# Replacements in a helical minibinder against a BFN domain

The binder covers a largely hydrophobic surface on a BFN domain-containing protein from Bacillota, formed by two strands, a helix and neighbouring loops. The starting design lays two helices across it.

Target sequence: MIPVKVKEIAFDIAMNPVLLLTDEAGKRLLPIWIGPFEAHSIALALEGVSIGRPLTHDLLKSVCEQLGAEVKSVVITDVRDGTYYAELHLKINDREAIIDARPSDAVALALRTVSPIYITEKVADYALTPEELYSPETEEARILRLPEEKKLH

Starting binder: NELEELFEAAEKAAEWLSVFFEEDYKDIKDPEQKKKYLKLYFKFLKQILEILEKRLEEIEKKEKKKKKQ

Backbone model:
Amino acid sequence: MIPVKVKEIAFDIAMNPVLLLTDEAGKRLLPIWIGPFEAHSIALALEGVSIGRPLTHDLLKSVCEQLGAEVKSVVITDVRDGTYYAELHLKINDREAIIDARPSDAVALALRTVSPIYITEKVADYALTPEELYSPETEEARILRLPEEKKLH
Amino acid sequence: NELEELFEAAEKAAEWLSVFFEEDYKDIKDPEQKKKYLKLYFKFLKQILEILEKRLEEIEKKEKKKKKQ
């Protein structure tokens, strides 16, 4: 299990929102394409912006709290055909529970609960250096590289 | 064609930016939180504008190279 943190929400050249996760050293970046509402939610949490009313992921945090479920960690466990999978690792009273989740929802919750985020070694193999991510092989432009056409465009 | 793709990217960016102004800003009561929200919005505006302007500049450079050849 490799610890990561959210670096930022970025955009590819087609303006699809991208969640950038980074290792603790800041040397590798894992791009995950996500939806606009989830990107907005993550951006608010990352920057500490409060709306004053609960949005979806704020409500999810409150439901966990009211039911006595502690978010111990979030793990991005797998990637298959460009799709990433995640798990919420919960402690509920004296029991542990693992819940399948989209990486975007898992990260949005982890930021609100201040819970650690991990990726597996398999997922880490898809991480890129900043030079690989921002500098396509053409030398005249620095843009986010698109991994595959199977994403949200 | 590249101009049509750029216009489609701009439309998608507009959709993303509109998420900021649906109901969220109107619900913020605290002036300090309003300022934080606007700064975040401006941060994304700047990032998006930079990308779109760079793409347009590249299209214009390609057109100038063709005319000089």
């Amino acid at each position: 299990m490799i610890p990561v943190k959210v670096k930022e929400i970025a955009f590819d050249i087609a303006m699809n929102p991208v969640l950038l996760l980074t290792d603790e050293a800041g040397k590798r970046l894992l791009p995950i394409w996500i939806g606009p509402f989830e990107a907005h939610s993550i951006a608010l949490a990352l920057e500490g912006v409060s709306i004053g009313r609960p949005l979806t992921h704020d409500l999810l945090k409150s439901v966990c709290e009211q039911l006595g479920a502690e978010v111990k960690s979030v793990v991005i466990t797998d990637v298959r055909d460009g799709t990433y999978y995640a798990e919420l690792h919960l402690k509920i009273n004296d029991r542990e529970a693992i819940i399948d989740a989209r990486p975007s929802d898992a990260v949005a919750l982890a930021l609100r609960t201040v819970s650690p985020i991990y990726i597996t070694e398999k997922v880490a193999d898809y991480a890129l250096t900043p030079e690989e991510l921002y500098s396509p092989e053409t030398e005249e432009a620095r843009i986010l590289r698109l991994p595959e056409e199977k994403k949200l465009h | 064609n590249e101009l049509e793709e750029l216009f489609e990217a701009a439309e998608k960016a507009a959709e993303w930016l509109s998420v900021f102004f649906e109901e969220d800003y109107k619900d913020i009561k605290d002036p300090e939180q309003k300022k934080k929200y606007l700064k975040l919005y401006f941060k994304f505006l700047k990032q998006i504008l930079e990308i779109l302007e760079k793409r347009l500049e590249e299209i214009e450079k390609k057109e100038k190279k063709k005319k000089k050849q």

All structures and binding effects here are computed from modelled interfaces, and none is measured. Each round is compared with the parent sequence, the best design so far.

## Round 1: K to Y at position 36, Q to F at position 47

On the binder's second helix, K36 grazes target G48 and V49, while Q47 rests on target F11. The pair is predicted to impair binding and is dropped. Both rings reach the target's C-terminal tail, but lost hydrogen bonds to target N16 and H40 may outweigh that gain.

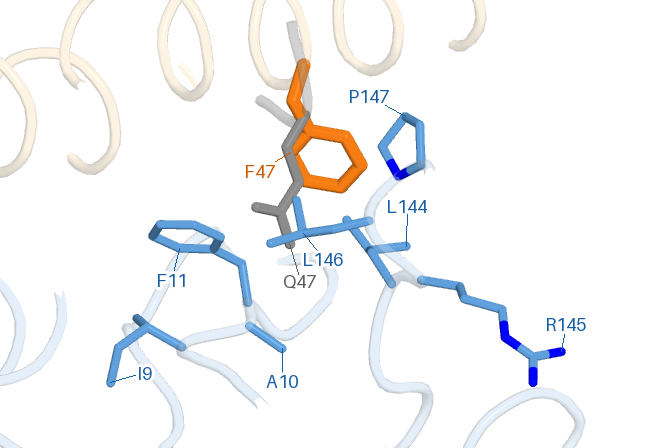
Q to F at position 47 near target F11 and L144 to P147, with the old side chain gray, the new one orange and target residues blue. Here and below, any dashes link polar atoms that lie close in one sampled model; the text counts only contacts that most of the models share.

## Round 2: F to Y at position 20, Y to N at position 37, I to V at position 51

Binder F20 contacts target H40, binder Y37 covers target L44, V49 and I51, and binder I51 meets target M15. The combination is predicted to be neutral, so the parent stays. In a shifted pose, Y20 adds target P36 and F37 and V51 moves to target L144, perhaps offsetting the scant contact from N37.

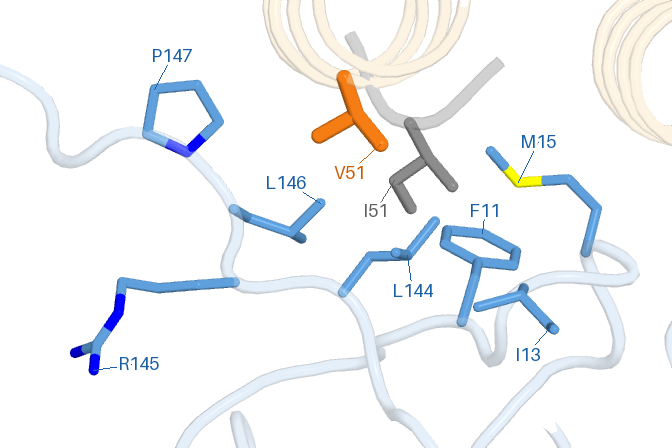
I to V at position 51, with target F11, M15 and L144.

## Round 3: E to D at position 2, A to G at position 13

On the first helix, binder E2 has no steady contact and A13 touches target M15. This variant outperforms in silico and becomes the parent sequence. G13 hardly reaches M15, but binder F20 gains target P36 and F37. Removing the methyl group may let the helix settle differently, though neither replacement is isolated.

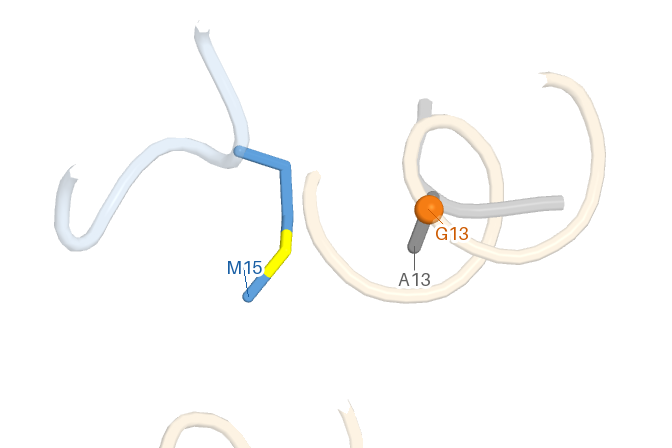
A to G at position 13, with target M15.

## Round 4: R to Y at position 55, E to I at position 58

Binder R55 packs against target I13 and hydrogen-bonds to its backbone; E58 has no steady partner. The variant scores level with the parent and is set aside. Y55 keeps the packing without the bond, which may therefore be dispensable, and I58 only brushes I13.

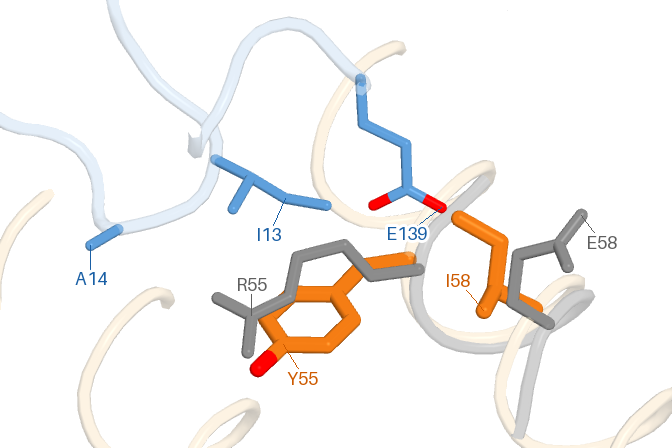
R to Y at position 55 and E to I at position 58, with target I13 and A14.

## Round 5: I to T at position 51, L to F at position 52

Both binder residues lie against target M15, and I51 also meets target F11. The pair scores far below the parent and is discarded. F52 retains M15, but T51 turns to target L144 and binder I48 loses F11, probably weakening the hydrophobic core of the interface.

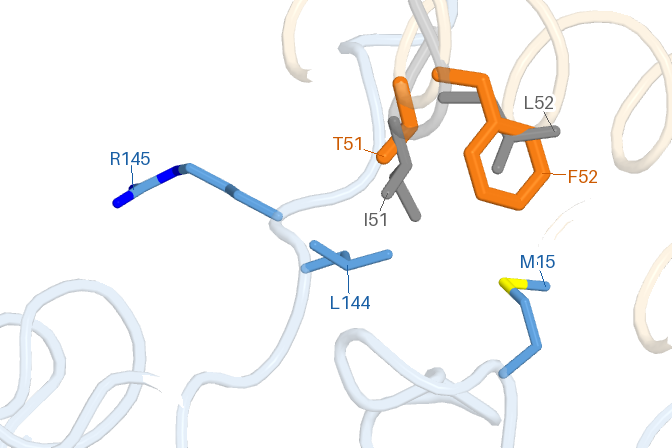
I to T at position 51 and L to F at position 52, with target M15 and L144 and the old binder laid onto the new pose.

## Round 6: K to H at position 12, F to W at position 44, L to F at position 52

Binder K12 hydrogen-bonds to target N16 and, like L52, touches target M15. Binder F44 sits on target I9, F11 and A43. Predicted to diminish binding, the set is dropped. H12 bonds to the target A14 backbone instead, and W44 trades A43 for L146. The added bulk may explain an accompanying shift in pose.

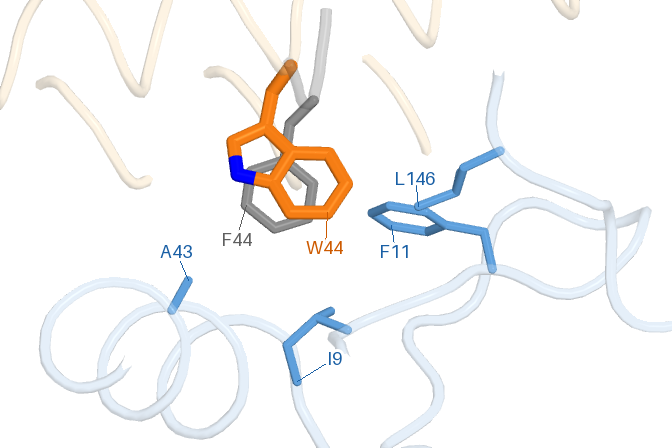
F to W at position 44, with target I9, F11, A43 and L146.

## Round 7: N to S at position 1, R to Y at position 55

Binder N1 has no steady contact, and R55 holds target I13. The predicted effect is neutral, leaving the parent in place. Y55 again preserves the packing, suggesting that a ring can stand in for arginine here.

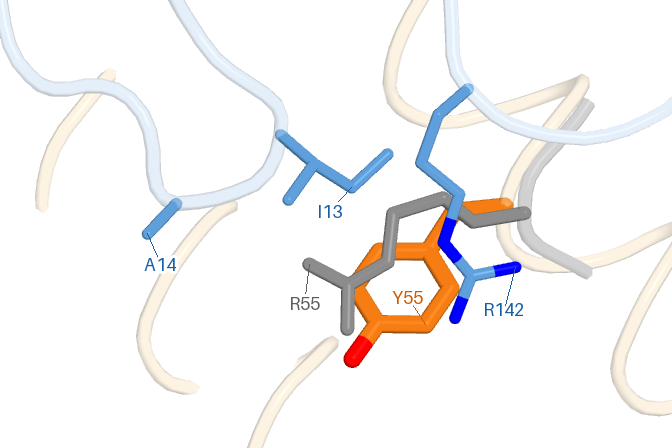
R to Y at position 55, with target I13, A14 and R142.

## Round 8: W to F at position 16, V to E at position 19, K to I at position 54

Binder W16 spans target F11, P36, A39 and H40 and bonds to the P36 backbone. Binder V19 has no steady partner, while K54 touches target A141 and I143. The trio is predicted to be beneficial and is carried forward. F16 keeps F11 and P36, E19 stays free, and I54 meets target L144. Binder K36 gains a backbone bond to target G48. The new hydrophobic pairing may help, but credit cannot be divided.

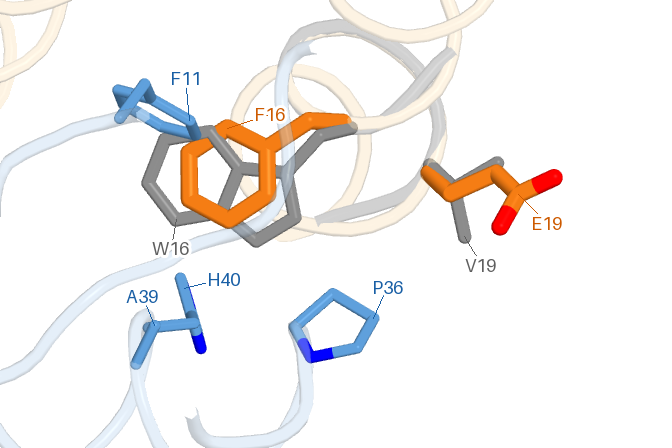
W to F at position 16 and V to E at position 19, with target F11, P36, A39 and H40 and the old binder laid onto the new pose.

## Round 9: A to L at position 9, Y to V at position 37, F to Q at position 44

Binder A9 touches target A14, Y37 covers target L44, V49 and I51, and F44 covers target I9, F11 and A43. The variant underperforms in silico, so the parent stands. L9 adds target M15, but V37 keeps only V49 and Q44 only F11. Polar glutamine probably suits this nonpolar patch poorly.

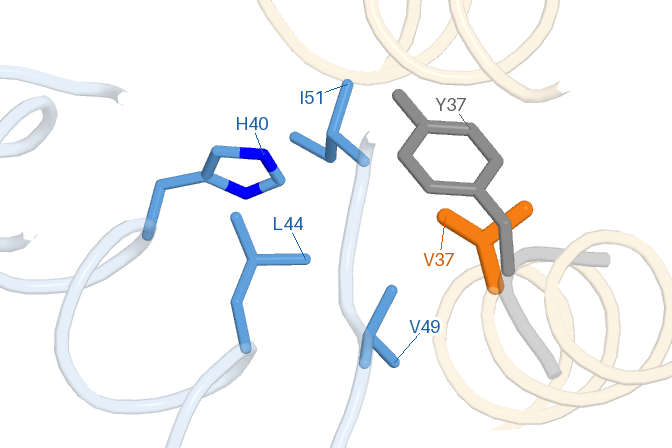
Y to V at position 37, with target L44, V49 and I51.

## Round 10: F to L at position 16, F to K at position 20

Binder F16 rests on target F11 and P36, and F20 on target P36, F37 and H40. The pair is predicted to be strongly deleterious and is discarded. L16 keeps its partners and adds target M15, while K20 loses P36 and a backbone bond to H40. Ring shape may matter more than the contacts reveal.

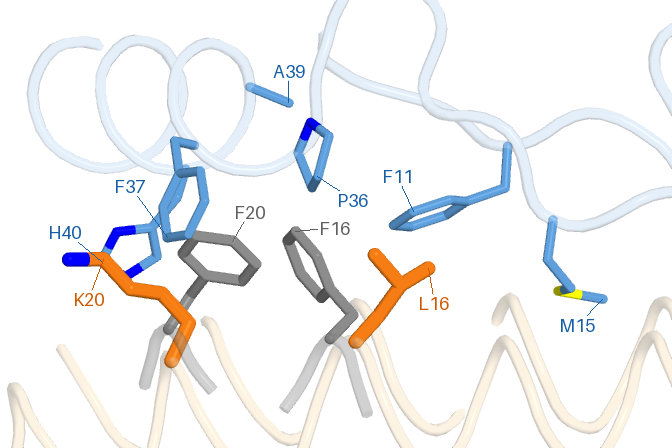
F to L at position 16 and F to K at position 20, with target F11, P36, F37 and H40.

## Round 11: Q to I at position 47, I to L at position 51, I to D at position 54

Binder Q47 bonds to the target F11 backbone, binder I51 packs against target F11, M15 and L146, and I54 meets target L144. This set scores below the parent and is dropped. I47 cannot form that bond, L51 keeps only M15 and D54 has no steady contact, so the second helix probably loses grip.

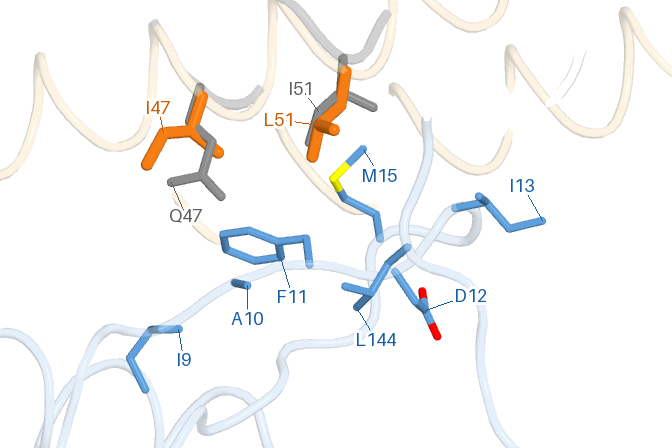
I to L at position 51 and Q to I at position 47, with target A10, F11 and M15.

## Round 12: F to H at position 16, D to R at position 27, E to Y at position 50

Binder F16 contacts target F11 and P36, D27 forms a salt bridge with target R53, and E50 skims target L146 and P147. Binding is predicted to suffer, and the parent stays. H16 keeps its partners and Y50 packs against the tail, but R27 forfeits the bridge, a plausible cost of reversing the charge.

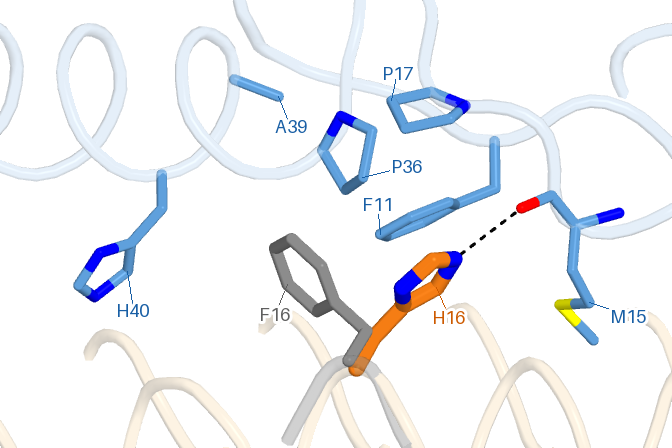
F to H at position 16, with target F11, M15 and P36.

## Round 13: Q to L at position 33, I to V at position 54, R to I at position 55

Binder Q33 bonds to the target S50 backbone, I54 touches target L144, and R55 holds target I13. The replacements underperform in silico and are not kept. V54 and I55 retain their packing, but L33 barely reaches the loop. Two backbone bonds disappear; given the neutral tyrosine rounds, the one to S50 seems the likelier cost.

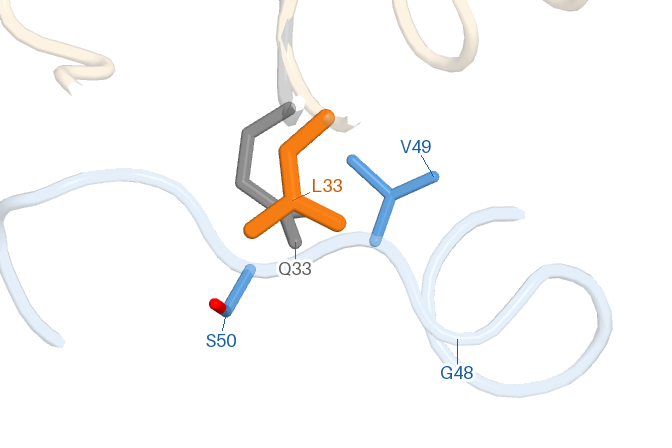
Q to L at position 33, with target G48, V49 and S50.

## Round 14: F to Y at position 21, I to T at position 48

Binder F21 touches target H40, and I48 meets target F11 and M15. The variant scores about even with the parent, which remains. Y21 loses contact and T48 keeps only M15, but binder F16 gains target A39 and H40, possibly compensating.

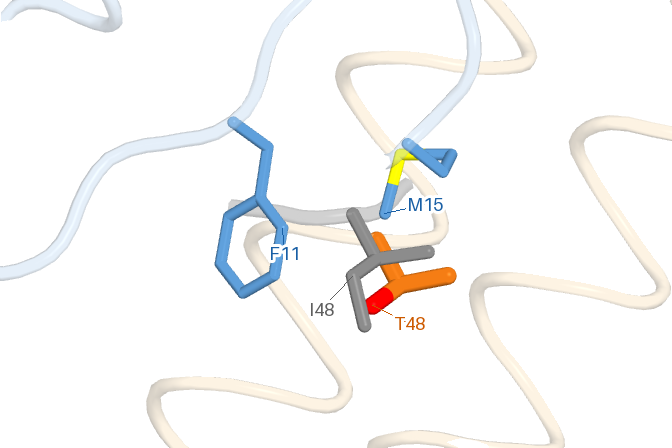
I to T at position 48, with target F11 and M15.

## Round 15: F to R at position 16, R to M at position 55, E to P at position 58

Binder F16 sits on target F11 and P36, R55 holds target I13, and E58 pairs with target R142. The set is predicted to impair binding severely and is discarded. M55 keeps I13, but R16 loses P36 and brings charge to a nonpolar site. P58 gives up the salt bridge and may distort the helix.

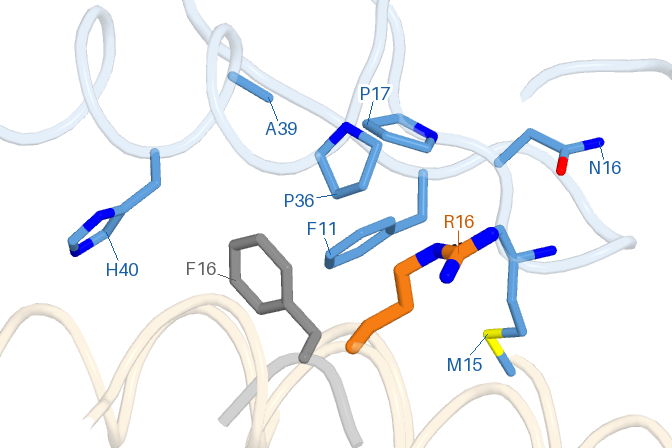
F to R at position 16, with target F11, M15 and P36.

## Round 16: F to M at position 16, Q to F at position 47

Binder F16 and Q47 both touch target F11, the glutamine also bonding to its backbone. Scoring far below the parent, the pair is dropped. M16 exchanges target P36 for M15, and F47 keeps packing but loses the bond. Both losses probably contribute.

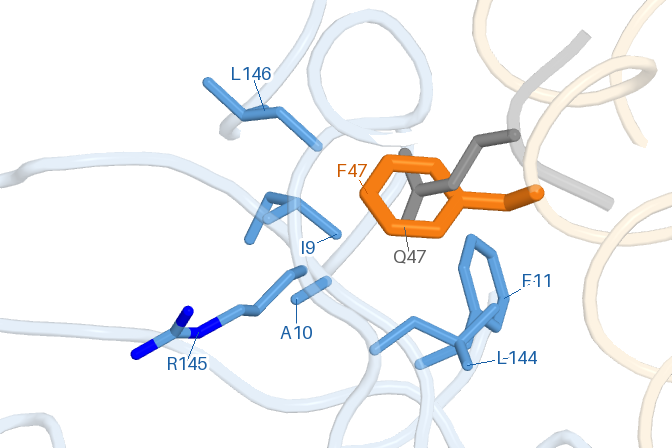
Q to F at position 47, with target A10, F11 and L144.

## Round 17: F to T at position 20, Y to L at position 37

Binder F20 covers target P36, F37 and H40, and Y37 covers target L44, V49 and I51. The pair is predicted to boost binding and becomes the parent sequence. T20 keeps F37 and H40 and L37 only V49, while binder I54 gains target E140 and I143. These contacts do not clearly explain the improvement.

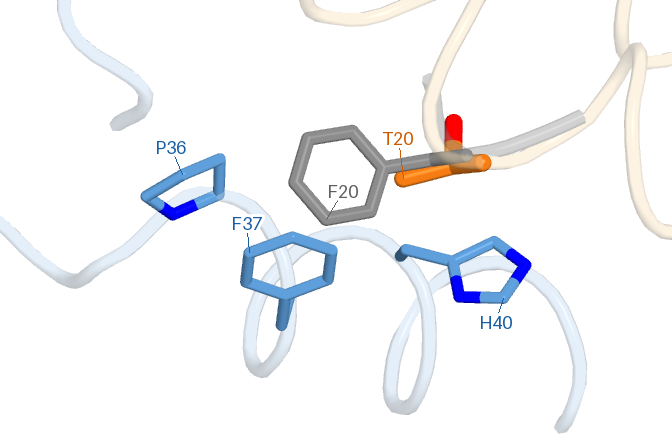
F to T at position 20, with target P36, F37 and H40.

## Round 18: K to W at position 12, K to N at position 36

Binder K12 bonds to target N16 and packs against M15, while K36 bonds to the target G48 backbone. The pair is predicted to be strongly deleterious and is discarded. Both new residues only graze the target, suggesting that the lysines' reach and hydrogen bonds matter.

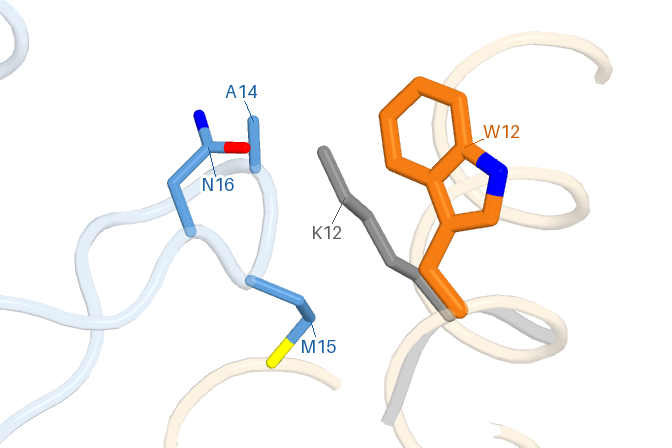
K to W at position 12, with target A14, M15 and N16.

## What the predictions favor

The best design comes from round 17 and scores far above the start. Its confidently predicted interface reflects the replacements from rounds 3, 8 and 17, which give binder D2, G13, F16, E19, T20, L37 and I54.

Final binder: NDLEELFEAAEKGAEFLSETFEEDYKDIKDPEQKKKLLKLYFKFLKQILEILEIRLEEIEKKEKKKKKQ

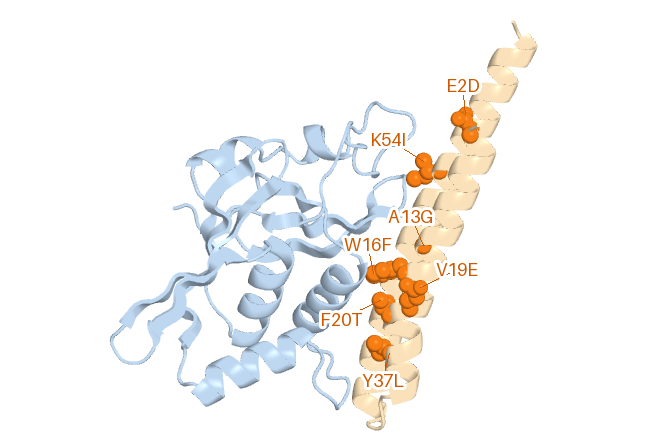
The final complex, with the target pale blue, the binder pale orange and side chains that differ from the start as orange spheres.

The predictions favor a hydrophobic core over target F11 and M15, supplied by binder F16, F44, I48, I51 and L52. Position 16 seems to suit a nonpolar aromatic ring, while positions 20 and 37 accept the smaller T and L together, and position 55 tolerates tyrosine.

Around that core, they favor polar partners: binder K12 for target N16, D24 for H40, D27 for R53 and K43 for E47, with binder Q33, K36 and Q47 bonding to the target backbone at S50, G48 and F11.

Since replacements come in groups, individual preferences remain inferences. The predictions argue against L, M, H or R at binder position 16, F at 52, hydrophobic residues at 47, charge reversal at 27, and giving up the lysines at 12 and 36.